The target was the DNA starvation/stationary phase protection protein from Paenibacillus.

Target sequence: MTTMTAMTTNQHLIKLTADWNVFSMKLRHYHWNVKGPHFYTLHAKFEELYNEAGQYVDEFAERVLALGGKPIGTYGETLQETRLKEASGKESSEEMVAAIREDFLQMVAFLQEGIETAQQENDEPTADMLIGTQGNLQKHIWMLGAFLDA

Starting minibinder sequence: SKEDKEKEKKIIYIWMVGELLGFLEKAIRDSNDPELIKIKKEAVKMNPEKAKKLVKELSKELKKKSPKYYNKFLKKMQ

A model of the two together, with the target as the first chain:
Amino acid sequence: MTTMTAMTTNQHLIKLTADWNVFSMKLRHYHWNVKGPHFYTLHAKFEELYNEAGQYVDEFAERVLALGGKPIGTYGETLQETRLKEASGKESSEEMVAAIREDFLQMVAFLQEGIETAQQENDEPTADMLIGTQGNLQKHIWMLGAFLDA
Amino acid sequence: SKEDKEKEKKIIYIWMVGELLGFLEKAIRDSNDPELIKIKKEAVKMNPEKAKKLVKELSKELKKKSPKYYNKFLKKMQ
């Protein structure tokens, strides 16, 4: 494996673990700060999503360990490895939803890269895990897009 | 306002469609049923204005084709 040409399955999982951590913190921030006429549904939805993101942090970090790697364990490492942007702190409720949907779109693409890598390495358990995650995120993308169009 | 409350109800139905699509995807992964694949593809194209109708249609098809995931959907909606 070369660091310039392709990442290993383990490297994909490490970066995704970081992405989940940043995503979870962003969702907590939005959960605390959302205002407006849709407060109750968004407040609850952001909480559901940050709990789900926390479960993915554990699942992905544990898969890193299962493959013999070392999961990230600090905020510094998380910020260095993540490909997602932190919240600005100034988002409107609609901008919060749009930002989360965009993050999900990015993560679906990251998951696709991980799936292909895991399949090339004959790591079917990791590929299956990533495929299931990708399908779950695609439902969120639809739902948030429908909210924005509504 | 009245307009805000009507939009809120529409958003609730949209969330329900999202959950049904998620369980439909799991049913597709279990079976590779081409009818379920077709139902999902048609559902994602439907106008969000019709979310209430879509909840009814997807619930009916999921119940018929995968009672296991339909029951999980009902439990999650509690």

All structures and effects on binding described here were computed rather than measured.

## Round 1: V44→F, L54→A

Binder V44 made a backbone hydrogen bond to target W142, while L54 had no steady contact. The two edits were predicted to strengthen binding, and the variant became the parent. F44 packed against target Q138, suggesting that the larger ring reached surface valine could not, although L54→A may also have contributed.

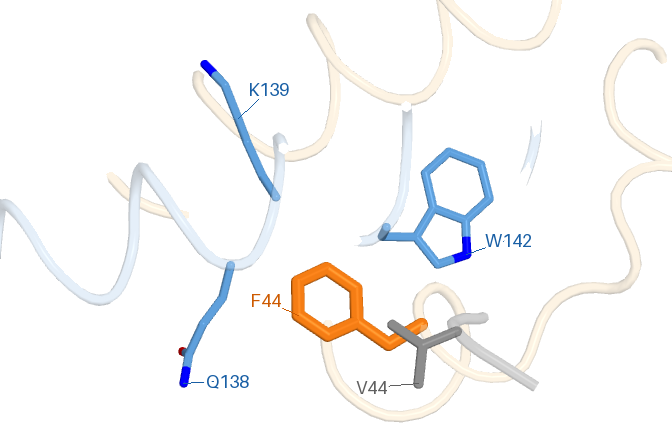
V44→F near target Q138, K139 and W142, with the old side chain gray, the new one orange and target residues blue. Only one of the repeated predictions is pictured each time, with dashes for its possible hydrogen bonds; a bond that most other predictions lack is treated as absent in the text.

## Round 2: I14→L, N71→K

The parent's I14 rested against target W142, M143 and A146; N71 lay off the interface. Predicted binding weakened sharply, and both edits were dropped. No reliable pose emerged. Leucine is as hydrophobic as isoleucine but branches differently, which may have spoiled a close fit.

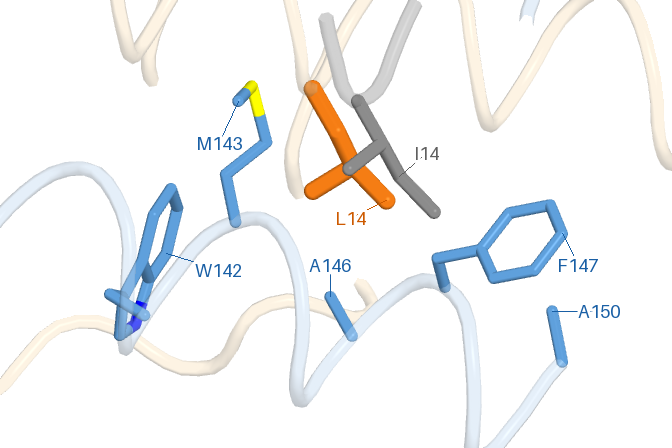
I14→L beside target W142, M143, A146, F147 and A150.

## Round 3: E8→D, N47→P, N71→E

Of these binder residues, only E8 engaged the target, hydrogen bonding to H38. Together the edits were predicted to strengthen binding, and all were kept. D8 preserved the bond, binder I11 gained target T41, and binder P48 reached target D149 and A150. A shorter acid or a stiffer loop could have improved the seating.

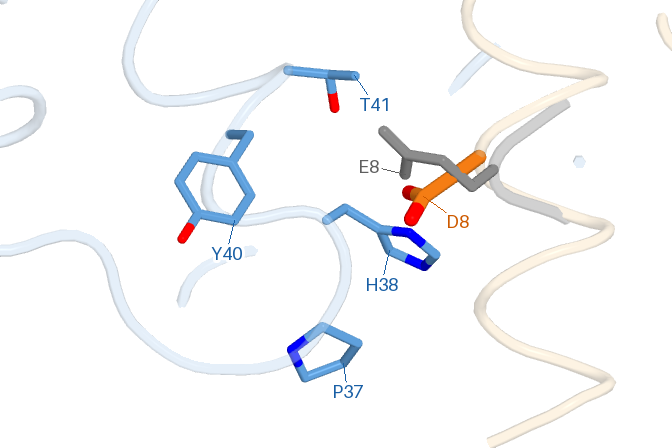
E8→D near target P37, H38, Y40 and T41.

## Round 4: E19→D, A43→V

Binder E19 sat near the like charge of target E48, and A43 grazed target W142. This pair was predicted to weaken binding, so the parent stood. D19 remained near E48, leaving any repulsion unrelieved, and V43 made no lasting contact. Binder D8 and W15 gained contacts, but I11 lost target H38 and T41 and I14 lost W142, perhaps the costlier side of the trade.

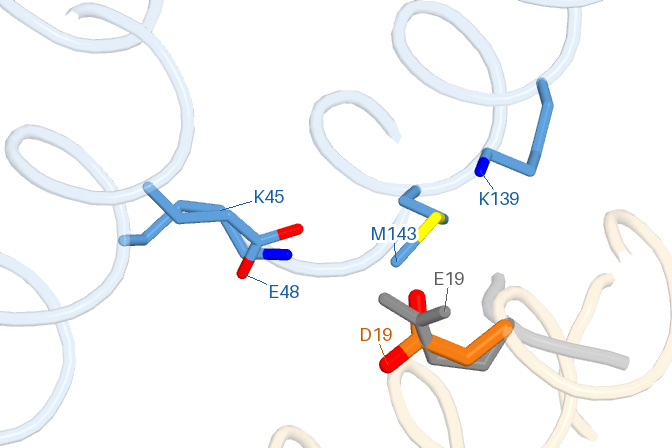
E19→D with target K45, E48, K139 and M143.

## Round 5: K7→E, W15→I

Binder K7 touched target H38 and A150, hydrogen bonded to the A150 backbone and formed a salt bridge with E94. Binder W15 lay against target K45, M143 and F147. The edits were rejected after a large predicted weakening of binding. The complex could not be placed with confidence. Either reversing the charge or removing the broad indole ring could have been responsible.

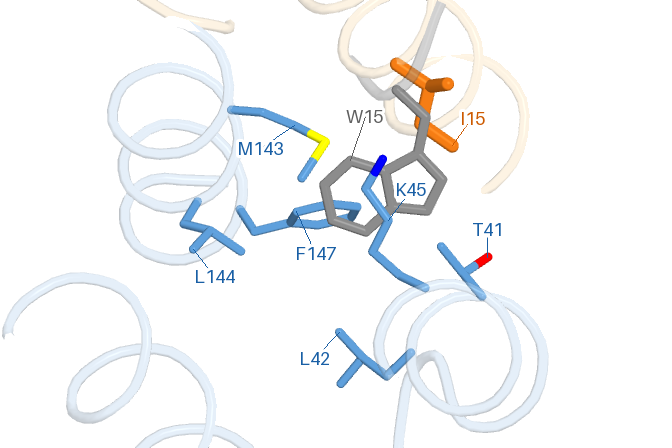
W15→I among target T41, L42, K45, M143, L144 and F147.

## Round 6: I14→G, V17→T, F44→P

All three binder residues packed on target W142. I14 also met M143 and A146, while F44 met K139 and hydrogen bonded to W142 through its backbone. Binding was predicted to weaken greatly, and the parent was retained. With no dependable pose, the cause was uncertain, but the edits stripped hydrophobic cover from W142, and glycine and proline can both destabilize helices.

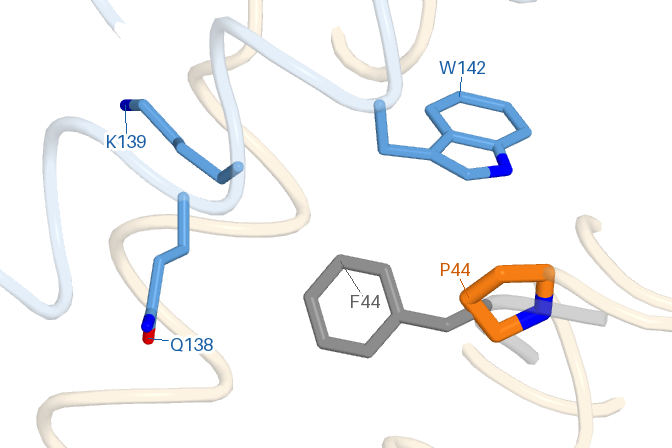
F44→P laid onto the parent's pose, beside target Q138, K139 and W142.

## Round 7: G18→N, E25→M

Binder G18 brushed target K139 and W142, and E25 lay against target G135. The variant was discarded, its predicted binding far weaker. It had no well-defined pose. A glycine this close to the target may leave no room for a side chain.

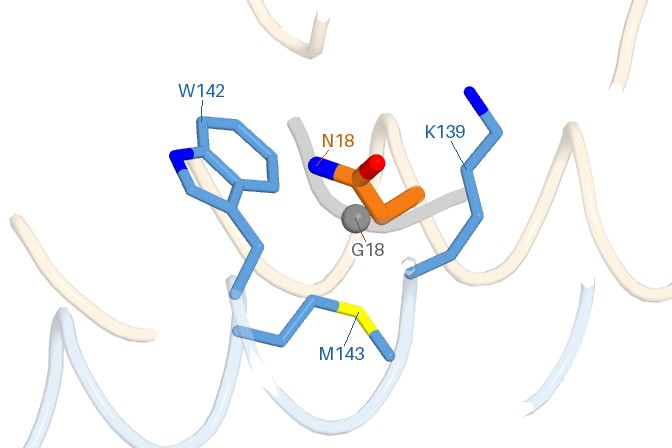
G18→N facing target K139, W142 and M143.

## Round 8: D4→E, I14→M

In the parent, D4 touched target P37, and I14 sat against target W142, M143 and A146. These edits were predicted to weaken binding severely and were not kept. Again the placement was unreliable. Flexible methionine may have fitted poorly where compact isoleucine sat, though D4→E was not tested separately.

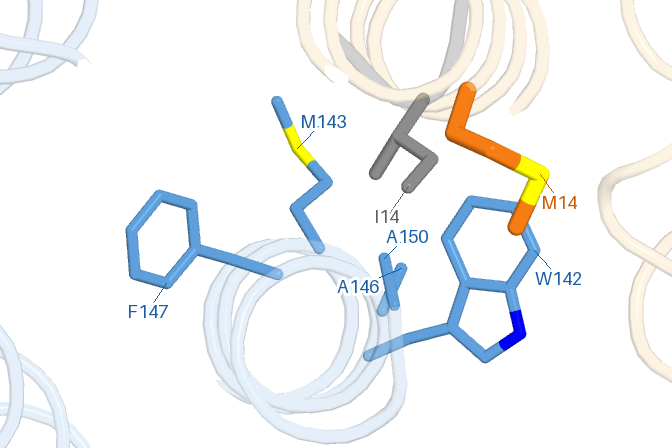
I14→M near target W142, M143, A146, F147 and A150.

## Round 9: I39→L, K40→A

Neither residue, both in the binder's second helix, had a steady target contact. The pair was predicted to strengthen binding and gave the next parent. The new side chains stayed off the interface, but binder D8 and W15 gained target T41, and I11 traded target H38 and T41 for A150. Binder I14 lost target M143. Leucine and alanine favor helices, so the benefit may have been indirect.

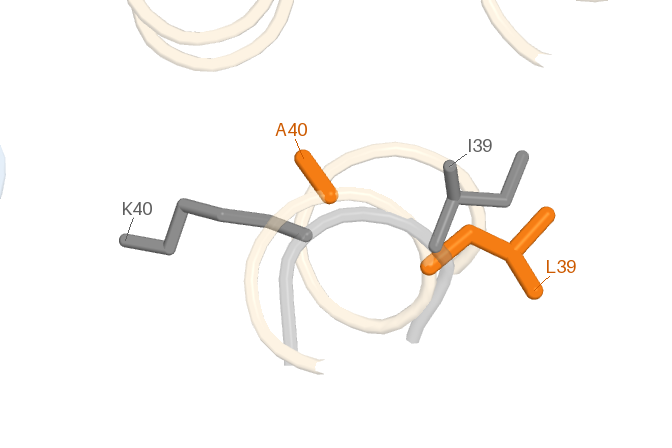
I39→L and K40→A, with the old binder laid onto the new pose and no target residue close enough to draw.

## Round 10: D8→S, G22→W, P48→I

Binder D8 hydrogen bonded to target H38 and T41, G22 skimmed target K139, and P48 packed against target W142 and A146. A steep weakening of predicted binding left the parent in place. No convincing pose was found. Serine may have been too short to keep both bonds, or tryptophan too bulky for the space beside K139.

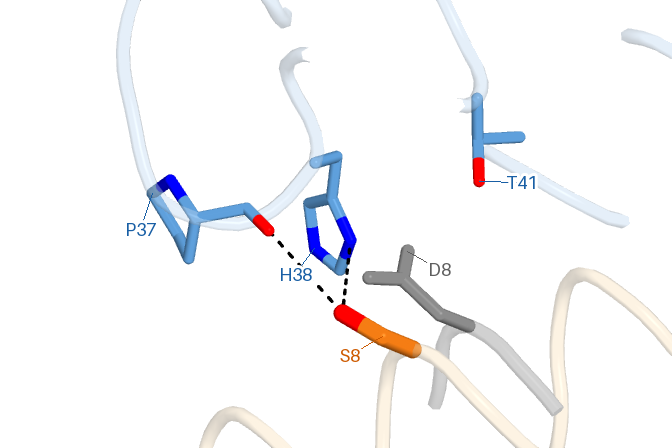
D8→S beside target P37, H38 and T41.

## Round 11: E25→S, N32→G

Binder E25 made only glancing contact with target G135, and the loop residue N32 made no steady contact. The edits were predicted to strengthen binding and were carried forward. Neither new residue engaged the target, but binder R29 formed a salt bridge with target D128. Removing the glutamate one helical turn away may have freed that arginine.

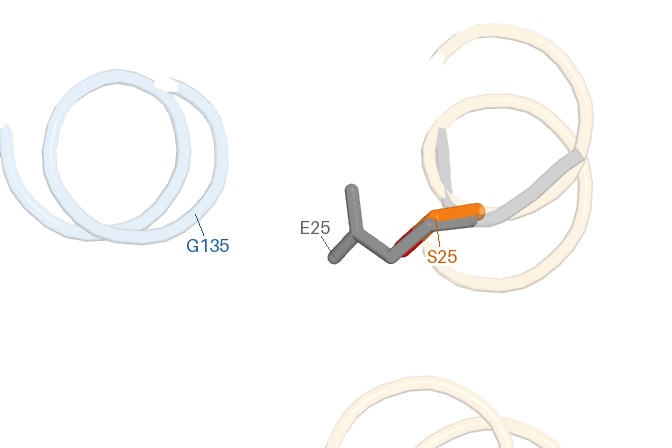
E25→S near target G135.

## Round 12: G18→D, E19→R

Binder G18 lightly touched target K139 and W142. E19, though still near target E48, now packed on M143 and formed a salt bridge with K139. Predicted binding weakened drastically, and neither edit survived. The pose was unresolved. Arginine might have suited E48, but it would have faced a like charge in K139, while aspartate may have crowded position 18.

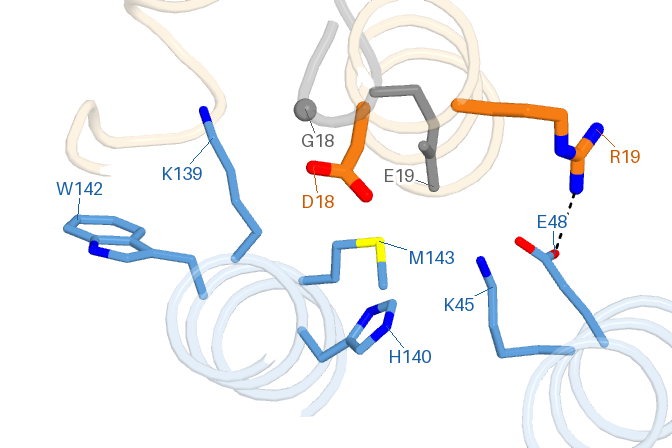
E19→R and G18→D with target K45, E48, K139, H140, W142 and M143.

## Round 13: W15→F, R29→K

Binder W15 packed against target T41, K45, M143 and F147 and hydrogen bonded to the M143 backbone. R29 paired with target D128. The variant was predicted to weaken binding substantially and was set aside. F15 kept the packing partners but, lacking the indole NH, lost the hydrogen bond. K29 lost the salt bridge and only grazed target I131, and contacts shifted elsewhere. Both polar links may have mattered.

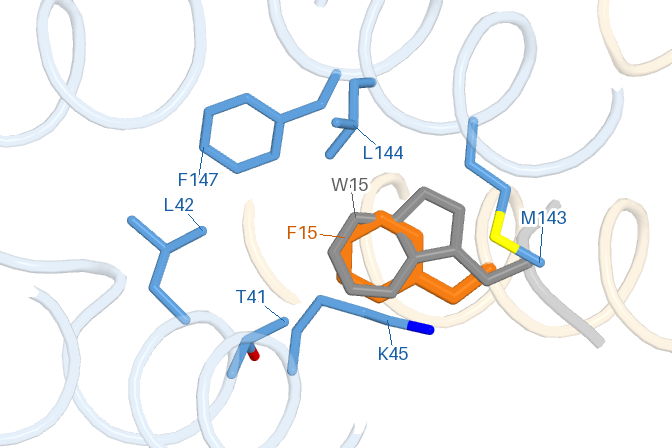
W15→F among target T41, L42, K45, M143, L144 and F147.

## Round 14: M16→Q, L20→Q, K52→E

None of these binder residues was in steady contact with the target. The trio was predicted to strengthen binding, making it the parent. The replacements also stayed clear, while binder D4 lost target H38 and P48 lost target A146. The contacts did not explain the gain.

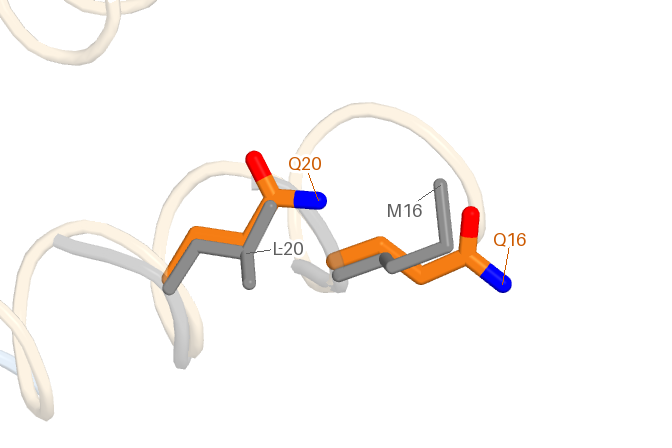
M16→Q and L20→Q, with no target residue near enough to draw.

## Round 15: D4→A, K7→R

Binder D4 rested on target P37, while K7 touched target H38 and A150 and hydrogen bonded to the A150 backbone. Predicted binding was essentially unchanged, so the parent stayed. R7 kept lysine's contacts and added a hydrogen bond to the target F147 backbone, whereas A4 only brushed P37 and H38. The effects may have been minor or may have cancelled.

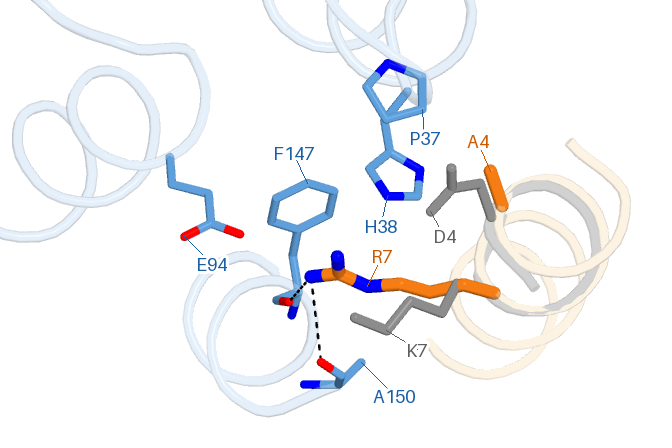
K7→R and D4→A near target P37, H38, E94, F147 and A150.

## Round 16: K7→L, E19→Q, A43→V

Binder K7 held target H38 and A150, E19 met target M143 and paired with K139 near E48, and A43 skimmed target W142. The combination was predicted to weaken binding greatly and was dropped. No trustworthy pose remained. Leucine's side chain cannot donate lysine's hydrogen bond, and neutral glutamine cannot form a salt bridge, so either loss could have contributed.

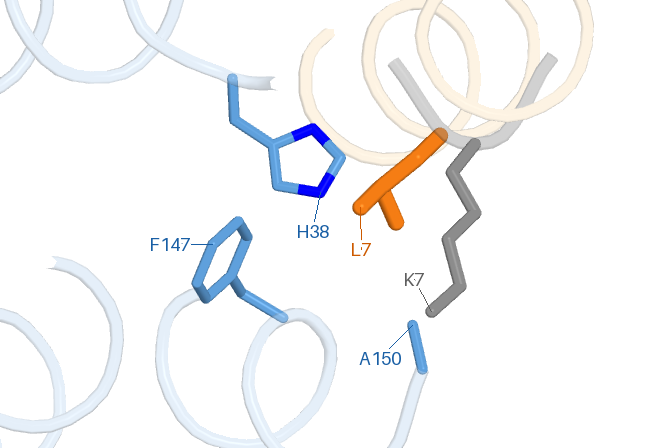
K7→L beside target H38, F147 and A150.

## Round 17: F44→V, M46→V, A51→I

Binder F44 packed against target K139 and W142. M46 hydrogen bonded to W142 through its backbone, and A51 touched the same tryptophan. Much weaker binding was predicted, and the edits were rejected. V46 and I51 kept their contacts, but V44 scarcely reached W142, and both it and binder E19 lacked packing on K139. Losing the phenyl ring was a plausible cause, consistent with round 1, though neither round isolated it.

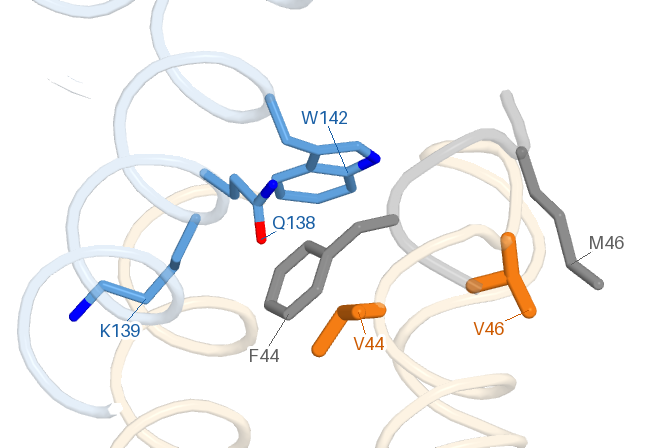
F44→V and M46→V near target Q138, K139 and W142.

## What the target wants

The best design was the parent from round 14, combining the edits of rounds 1, 3, 9, 11 and 14. It had a confidently modelled interface and was predicted to bind far more strongly than the starting design.

Final sequence: SKEDKEKDKKIIYIWQVGEQLGFLSKAIRDSGDPELIKLAKEAFKMPPEKAEKAVKELSKELKKKSPKYYEKFLKKMQ

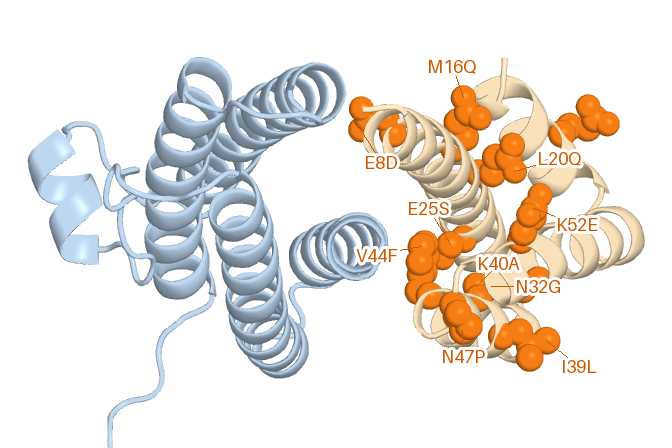
The final complex, with the target pale blue, the binder pale orange and side chains that differ from the start as orange spheres.

The predictions favored nonpolar cover for target W142, supplied by binder I14, F44, P48 and A51, plus a backbone hydrogen bond from M46. They also favored tryptophan at binder position 15, spanning target T41, K45, M143 and F147 while bonding to the M143 backbone, with I11 nearby on F147 and A150.

Around this core, the preferred binder residues were polar: lysine or arginine at 7 for the target A150 backbone, aspartate at 8 for H38 and T41, glutamate at 19 for K139, and arginine at 29 for D128. Several gains came from edits outside the interface, making such positions worth exploring.

The predictions argued against replacing binder I14, W15 or E19, even with similar residues, and against adding a side chain at G18, shrinking F44 or removing the positive charge at 7. Because every round combined edits, these preferences remained inferences.